Substitutions in a nanobody against the competence protein ComFB

The target was the competence protein ComFB from Actinomycetes, or possibly one domain of it. The site lay across several helices and adjoining loops, mixing hydrophobic side chains with charged groups and exposed backbone. The binder was a nanobody of 114 residues.

Target sequence: MESADYLKRIDSLENEVASLKDVLLTLVGCVQYSADKPYDAYLCRMFLSNTERVNLTLILGGITTRLKGEKHSAKPKAPLADNASLMAAYDDEPMSVPEAIDLLSQVVGSANAAGVLTAFNQQYQNGLEFG

Starting binder sequence: QVQLVESGGGLVQVGGSLRLSCVVSGSISSLFDIGWYRQAPGKRREMVADINNIGETAYAGSVKGRFTISRDNAKKTSYLQMNNVKPEDTGVYYCRLYRSDGYWGQGTQVTVSS

Structure prediction before any mutation:
């Protein structure tokens, strides 16, 4: 297969990916305030890799444990322990809501931090108030 | 591999306006969450503004009402419109992607003079 053929295939695949993402954003508009799965709905618009999604979910789990004043049942191990934000989420100290937002802002940006935490709490029924 | 290139920095008078651009290139889709940060001499790098992939924004209190972040997905570009600039706005301005690898640009200098 000639180099020109590969370039055409790459262009076609990139166009298809762009089209699929556009359809996904339209679907997010239909489901983004889901009462049943608000965290999953929030994730749909973020286009995270599988690794990024797993890491974010673990970070939110650690944050939630600390916000509730509970102890972690398990902590990240290598190779996950190389992620500084993930390790910070699994410190033993209780966490305040502003501290949680600050940590999440480093991971997902300030525009997403409060929304993703709220959506996670709603989906997993953690009973936290953000006020 | 992903590259971010900031441009539009320079000298601007107090009360003036300046528009910064951040162009994202490389193997990444046009859909991205991006932030603008700045660093003044002797200070830590601080968040200025964020915009997510559906256009929601957040601003540092010190720039709210004066700066506006925007994006053009077709051009893979974010803009930071800086209005009514103050001496405190002097610093190197960086753009960033919120991805696991923490992609950053090289920065563009903004200097506010009286």
């Amino acid at each position: 297969m000639e180099s020109a053929d590969y370039l055409k295939r790459i262009d076609s695949l990139e166009n298809e990916v762009a089209s699929l993402k556009d359809v996904l954003l339209t679907l997010v508009g239909c489901v983004q305030y889901s009462a049943d799965k608000p965290y999953d709905a929030y994730l749909c618009r973020m286009f995270l890799s599988n690794t990024e999604r797993v890491n974010l979910t673990l970070i939110l789990g650690g944050i939630t444990t600390r916000l509730k004043g509970e102890k972690h049942s398990a902590k990240p191990k290598a190779p996950l322990a190389d992620n500084a934000s993930l390790m910070a989420a699994y410190d033993d100290e209780p966490m305040s809501v502003p501290e949680a937002i600050d940590l999440l802002s480093q991971v997902v940006g300030s525009a997403n931090a409060a929304g993703v935490l709220t959506a996670f709490n709603q989906q997993y029924q953690n009973g936290l108030e953000f006020g | 591999q992903v590259q971010l290139v900031e441009s539009g920095g320079g000298l601007v008078q107090v009360g003036g306006s300046l528009r910064l651009s951040c162009v994202v290139s490389g193997s990444i889709s046009s859909l991205f969450d991006i932030g603008w940060y700045r660093q003044a001499p002797g200070k830590r790098r601080e968040m200025v503004a964020d915009i997510n992939n559906i256009g929601e924004t957040a601003y540092a209190g010190s720039v709210k009402g004066r700066f506006t972040i925007s994006r053009d997905n077709a051009k893979k570009t974010s803009y930071l419109q800086m209005n009514n600039v103050k001496p405190e706005d002097t610093g190197v301005y960086y753009c960033r992607l919120y991805r696991s690898d923490g992609y950053w640009g090289q920065g563009t200098q903004v200097t506010v003079s009286s």

Every structure and change in binding described here was computed, and none was measured. Residues are numbered sequentially along each chain, without an antibody numbering scheme.

In the starting model, the binder's CDR1 loop lay by target Lys21, Phe47 and Asn112. CDR2 reached Arg45 and the stretch from Gly109 to Asn112, while CDR3 met Phe47, Glu52 and the stretch from Gln106 to Gly109. Each round altered the running best, which at first was this starting design.

Round 1 changed binder Ser100 to Asp in CDR3, with no predicted change in affinity. Serine had hydrogen bonded to target Glu52 through its backbone and side chain. Aspartate kept only the backbone bond and put a negative charge beside the glutamate, while binder Ser29 lost its bond to target Lys21. These apparent drawbacks did not show in the outcome, and serine stayed.

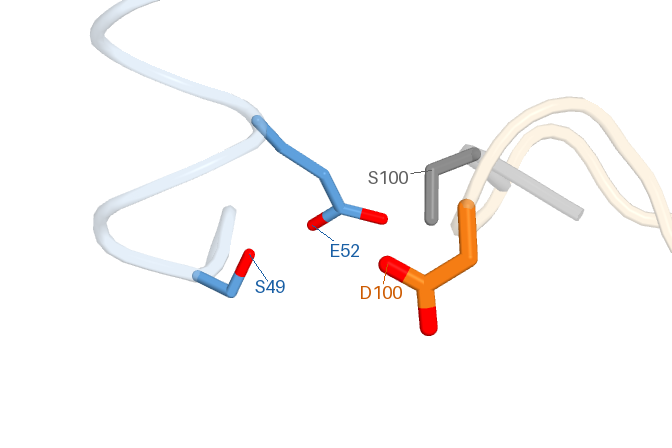
Binder Ser100 to Asp near target Ser49 and Glu52, with the old side chain gray, the new one orange and target residues blue. The close-ups each come from a single predicted structure, whose polar contacts are dashed; the description keeps to bonds found in a majority of the models.

Round 2 tried Asn52 to Leu in the binder's CDR2, and affinity was expected to fall sharply. Asparagine had rested against target Ala111 and hydrogen bonded to Asn112. Leucine is similar in size but cannot make that bond, which may explain the loss, although the variant could not be placed reliably on the target. Asparagine was kept.

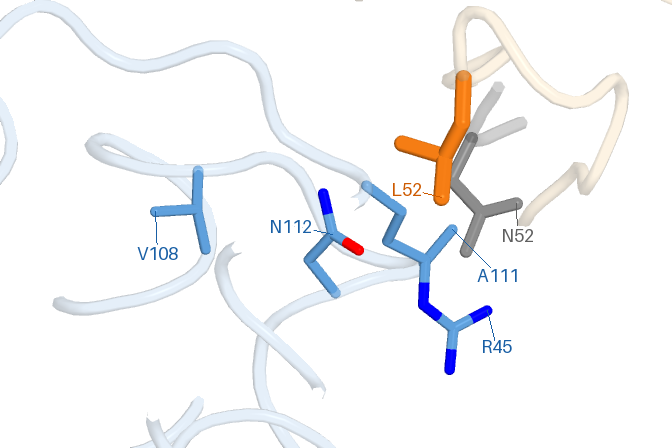
Binder Asn52 to Leu, with target Arg45, Val108, Ala111 and Asn112.

Round 3 combined Leu31 to Met in CDR1 with Tyr98 to Phe in CDR3, and next to the running best this variant was predicted to bind better. Leu31 had touched target Lys21 and Phe47, whereas methionine found no consistent partner in this model. Phe98, lacking the hydroxyl, stayed against target Val108 and Gly109 but left Val107. Binder Asp50 gained a hydrogen bond to the backbone of target Ala111, and binder Ser29 lost its bond to Lys21. Neither substitution could be credited alone, and both were carried forward.

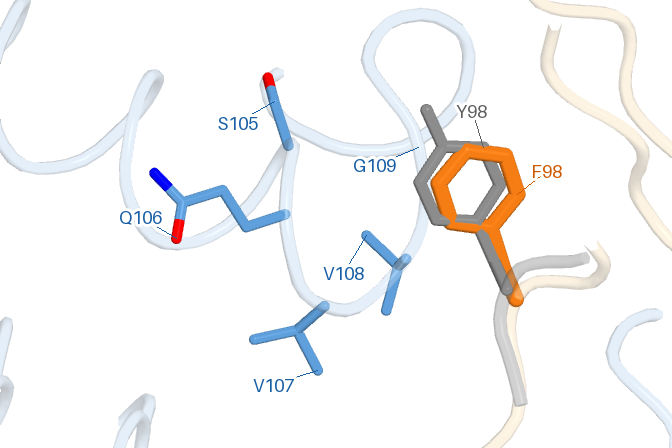
Binder Tyr98 to Phe, with target Ser105 through Gly109.

In round 4, the modelled affinity conferred by Asp50 to Ser in CDR2 trailed far behind that of the running best. Aspartate had sat against target Gly109 and Ser110, hydrogen bonding to the Ser110 side chain and the backbone of Ser110 and Ala111. A carboxylate suits such a cluster of donors, and the shorter, neutral serine probably could not replace it. No trustworthy pose emerged, and aspartate remained.

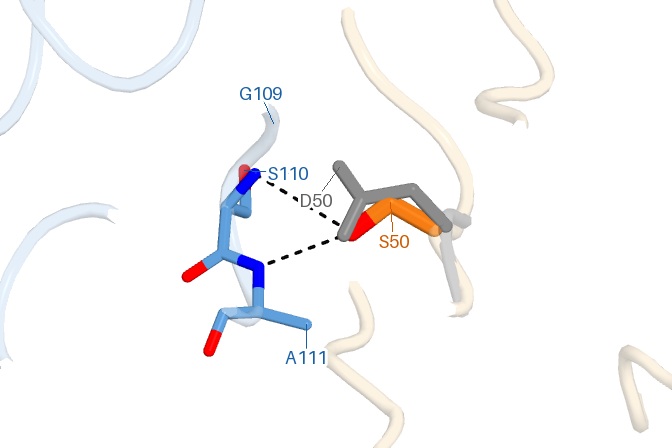
Binder Asp50 to Ser, with target Gly109, Ser110 and Ala111.

Round 5 changed binder Phe98 to Leu, which greatly decreased the predicted affinity. The ring had covered target Val108 and Gly109, while the leucine variant had no dependable placement. Since glycine leaves the backbone exposed, a flat ring may fit there in a way that a branched side chain cannot. Phenylalanine was retained.

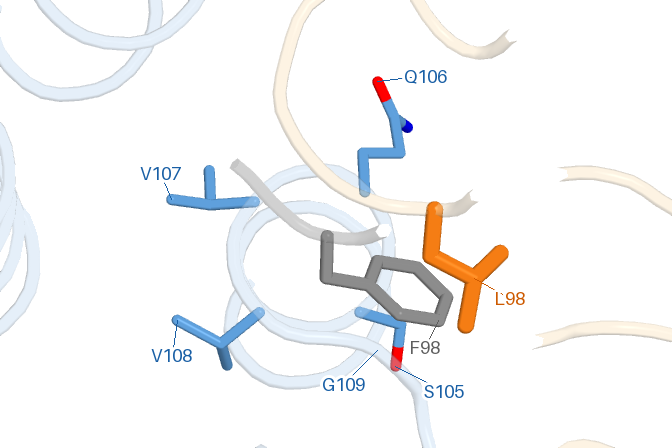
Binder Phe98 to Leu, with target Ser105 through Gly109.

In round 6, with the binder carrying Ala58 to Tyr in CDR2, affinity was expected to fall. Both residues lay against target Ser110 and Ala111, and binder Ser29 even regained its bond to target Lys21. The contacts did not explain the decline, though the much larger ring found no new partner and may have crowded the spot. Alanine stayed.

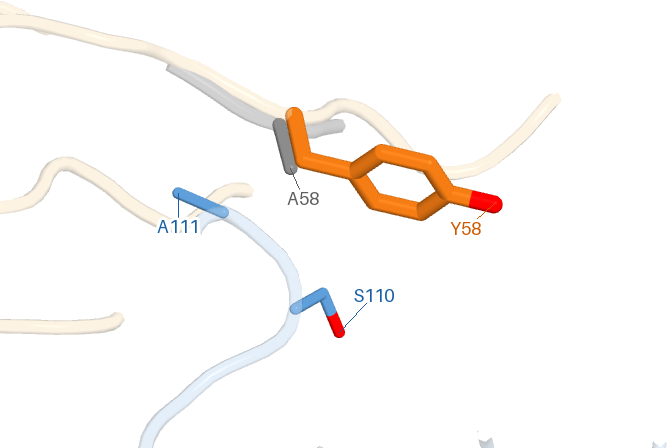
Binder Ala58 to Tyr, with target Ser110 and Ala111.

Round 7 introduced Asp33 to Ser in CDR1, and the variant was predicted to bind better than the running best. Old and new side chains both hydrogen bonded to target Asn112, so the contacts alone gave no reason. Possibly serine supplied the bond without the cost of stripping water from a charged group. Ser33 was carried forward.

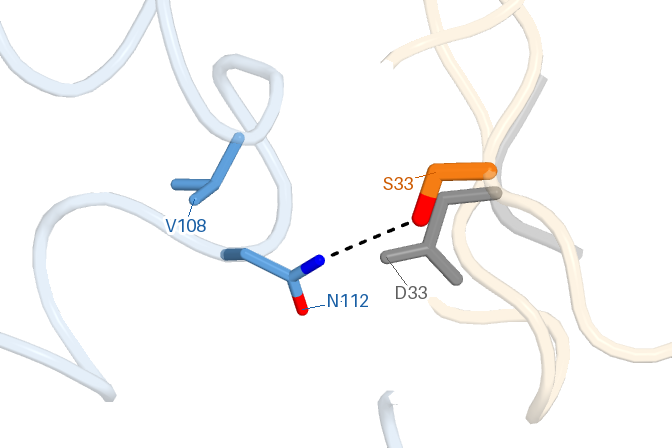
Binder Asp33 to Ser, with target Val108 and Asn112.

In round 8, the computed affinity conferred by Asn53 to Thr in CDR2 exceeded that of the running best. Threonine preserved asparagine's hydrogen bond to the backbone of target Arg45 and added contact with Phe47. Having both a hydroxyl and a methyl group, it seemed well suited to a place where polar backbone adjoined an aromatic ring. Thr53 joined the running best.

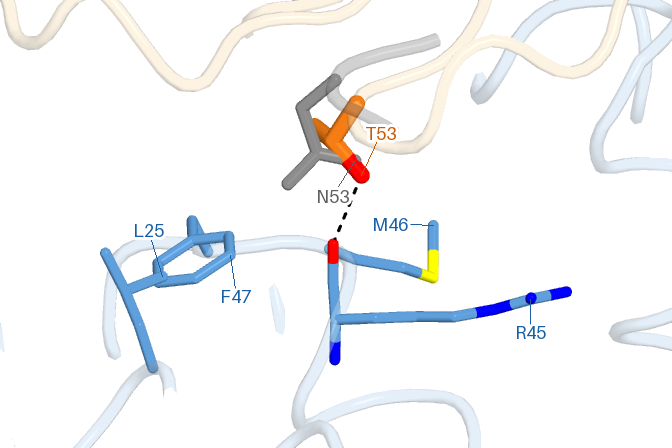
Binder Asn53 to Thr, with target Leu25, Arg45, Met46 and Phe47.

Round 9 paired Met31 to Ile with Ser100 to Asp, leaving the binder's predicted affinity essentially unaltered. Met31 by now lay against target Leu25 and Phe47, and isoleucine held these while adding Lys21. Asp100 again gave up a side-chain bond to target Glu52 and brought like charges together, but it hydrogen bonded to target Asn55. Binder Thr53 also reached target Met46. Gains and losses may have cancelled, and neither substitution was kept.

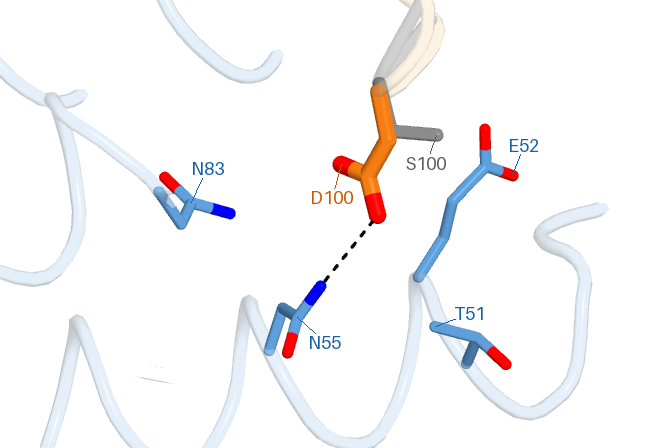
Binder Ser100 to Asp, with target Thr51, Glu52, Asn55 and Asn83.

Round 10 gave the binder Thr57 to Ser in CDR2, and affinity was expected to hold steady. Either residue only grazed target Ala111, so the methyl group that was removed probably had little to do at the interface. Threonine stayed.

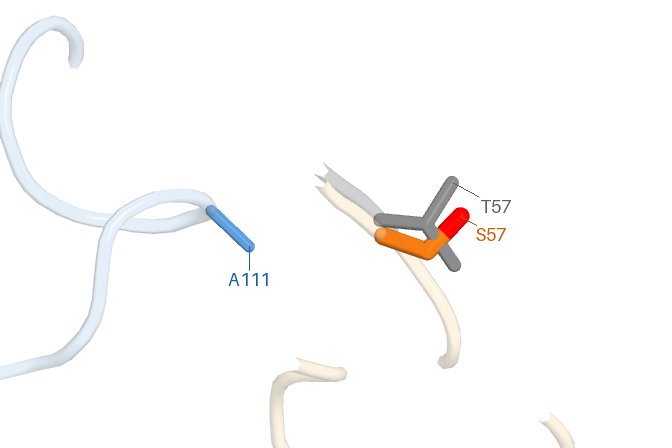
Binder Thr57 to Ser, with target Ala111.

Round 11 changed binder Phe98 to Arg, a variant predicted to bind far worse than the running best. The ring's contact with target Val108 and Gly109 gave way to a complex too uncertain to interpret. A flexible, charged side chain was presumably a poor match for this uncharged patch. As with leucine, removing the aromatic ring appeared costly, and phenylalanine remained.

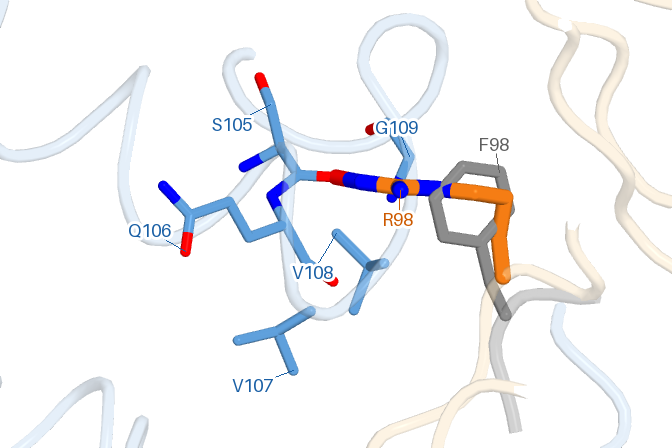
Binder Phe98 to Arg, with target Ser105 through Gly109.

In round 12, the modelled affinity conferred by Glu56 to Met in CDR2 trailed that of the running best. Glutamate had formed a salt bridge with target Arg45, whereas methionine merely brushed Ala111. The likely cause was the loss of a charge pair with no real hydrophobic contact in return. Glutamate was kept.

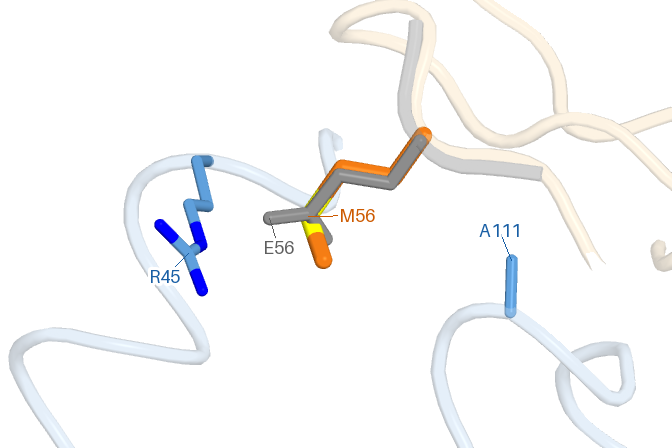
Binder Glu56 to Met, with target Arg45 and Ala111.

Round 13 changed Ile54 to Asp in CDR2, which decreased the binder's predicted affinity. Isoleucine had leaned against target Arg45. Aspartate formed a salt bridge with that arginine, but binder Glu56 lost its own. The design thus seemed to swap one charge partner for another while giving up hydrophobic contact, a reminder that a new salt bridge need not be a net gain. Isoleucine stayed.

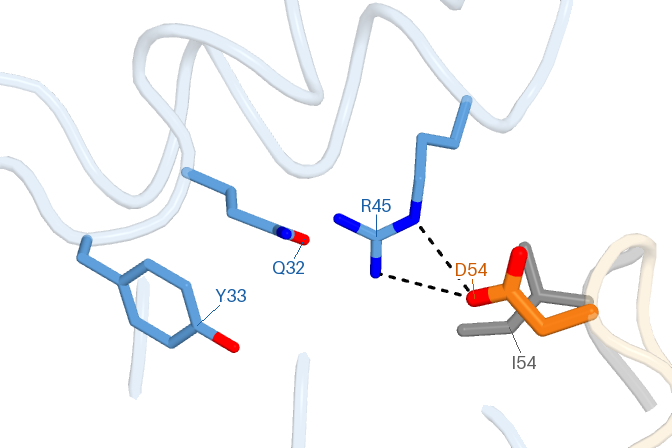
Binder Ile54 to Asp, with target Gln32, Tyr33 and Arg45.

In round 14, with the binder carrying Phe98 to Tyr, affinity was expected to stay about level. The restored tyrosine kept target Val108 and Gly109 and extended to Gln106 and Val107. Together with the leucine and arginine variants, this suggested that the ring mattered and the hydroxyl was optional. It also cautioned against attributing the gain in round 3 to phenylalanine. The running best kept Phe98.

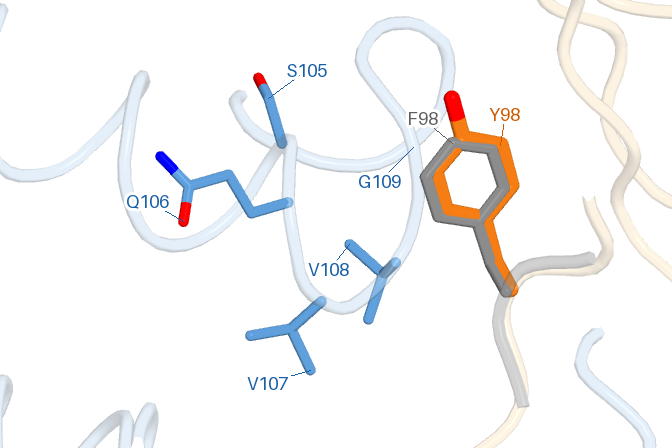
Binder Phe98 to Tyr, with target Ser105 through Gly109.

Round 15 tried Arg99 to Tyr in CDR3, and the variant was predicted to bind about as well as the running best. Arginine's salt bridge with target Glu52 was replaced by packing against Met46, Leu48, Glu52 and Val108, plus a hydrogen bond between the backbones of Tyr99 and target Val107. Binder Phe98 also reached Val107, but binder Ser100 lost its hold on Glu52. Packing apparently made up for the lost polar contacts, and arginine remained.

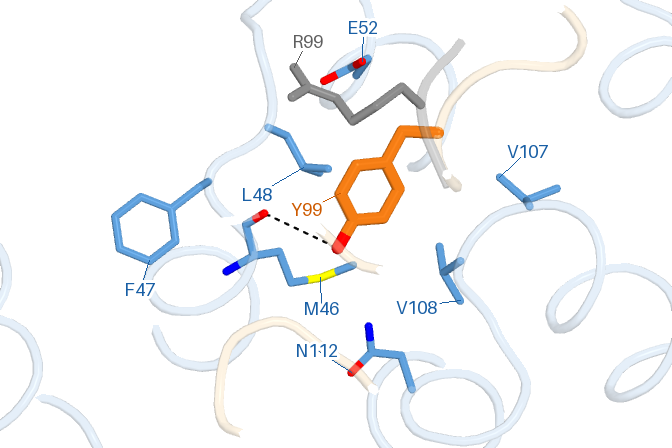
Binder Arg99 to Tyr, with target Met46, Phe47, Leu48, Glu52, Val107, Val108 and Asn112.

In round 16, the computed affinity conferred by Arg99 to Ser fell short of the running best. Serine hardly reached target Glu52, so the salt bridge disappeared. Unlike tyrosine, it was probably too small to compensate through packing, and it was not adopted.

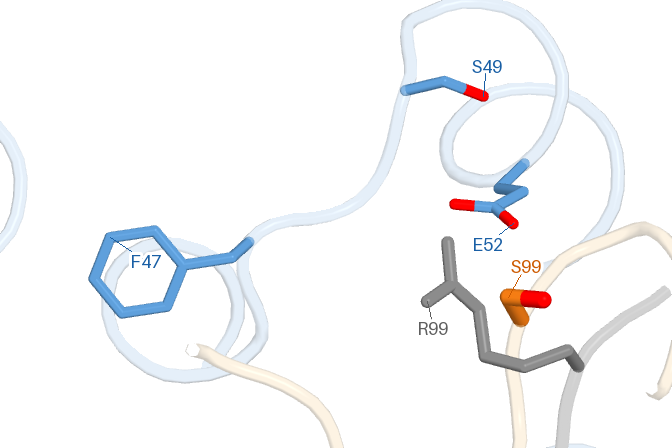
Binder Arg99 to Ser, with target Phe47, Ser49 and Glu52.

Round 17 changed binder Arg99 to Leu, with little effect on predicted affinity. In place of the salt bridge, leucine nestled against target Leu48, Glu52, Val107 and Val108 and made a backbone hydrogen bond with Val107. Binder Thr53 gained target Met46 and binder Phe98 gained Val107, while Ser100 lost its backbone bond and packing with Glu52. This position seemed to accept either a charge pair or hydrophobic bulk. Arginine stayed.

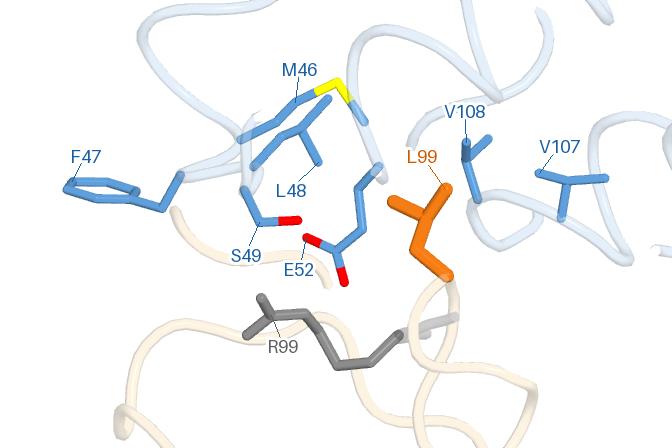
Binder Arg99 to Leu, with target Met46 through Ser49, Glu52, Val107 and Val108.

The best design overall was the one reached in round 8, carrying Leu31 to Met, Asp33 to Ser, Asn53 to Thr and Tyr98 to Phe. It was predicted to bind far better than the starting design, although its modelled interface was only moderately certain.

Final binder sequence: QVQLVESGGGLVQVGGSLRLSCVVSGSISSMFSIGWYRQAPGKRREMVADINTIGETAYAGSVKGRFTISRDNAKKTSYLQMNNVKPEDTGVYYCRLFRSDGYWGQGTQVTVSS

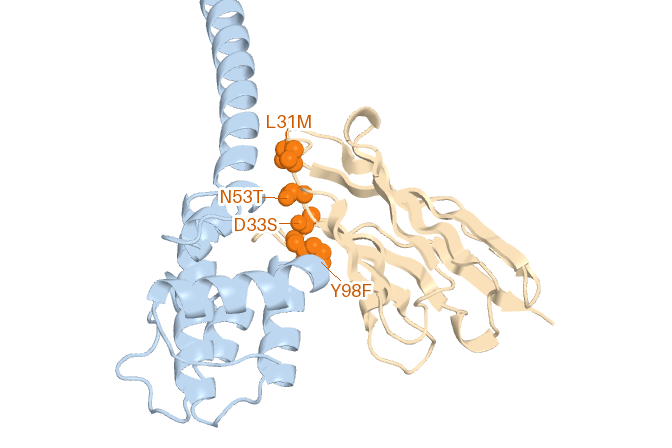
The final complex, with the target pale blue, the binder pale orange and side chains that differ from the start as orange spheres.

The predictions favored, above all, a binder matched to the target stretch from Val108 to Asn112. That meant an aromatic ring at binder position 98, aspartate at 50 for the target's hydrogen bond donors, and asparagine at 52 for Asn112. Nearby, they preferred serine to aspartate at 33 and a small alanine at 58. Around target Arg45 and Phe47, they favored threonine at binder position 53, hydrophobic isoleucine at 54 and glutamate at 56 as the charge partner. Binder position 99 needed either arginine for target Glu52 or a sizeable hydrophobic side chain, while 31, 57 and 100 tolerated the changes tried.

The predictions weighed most heavily against removing the ring at 98 or the hydrogen bonding groups of binder Asp50 and Asn52. They also disfavored tyrosine at 58, a competing acid at 54, loss of the acid at 56 and a side chain as small as serine at 99.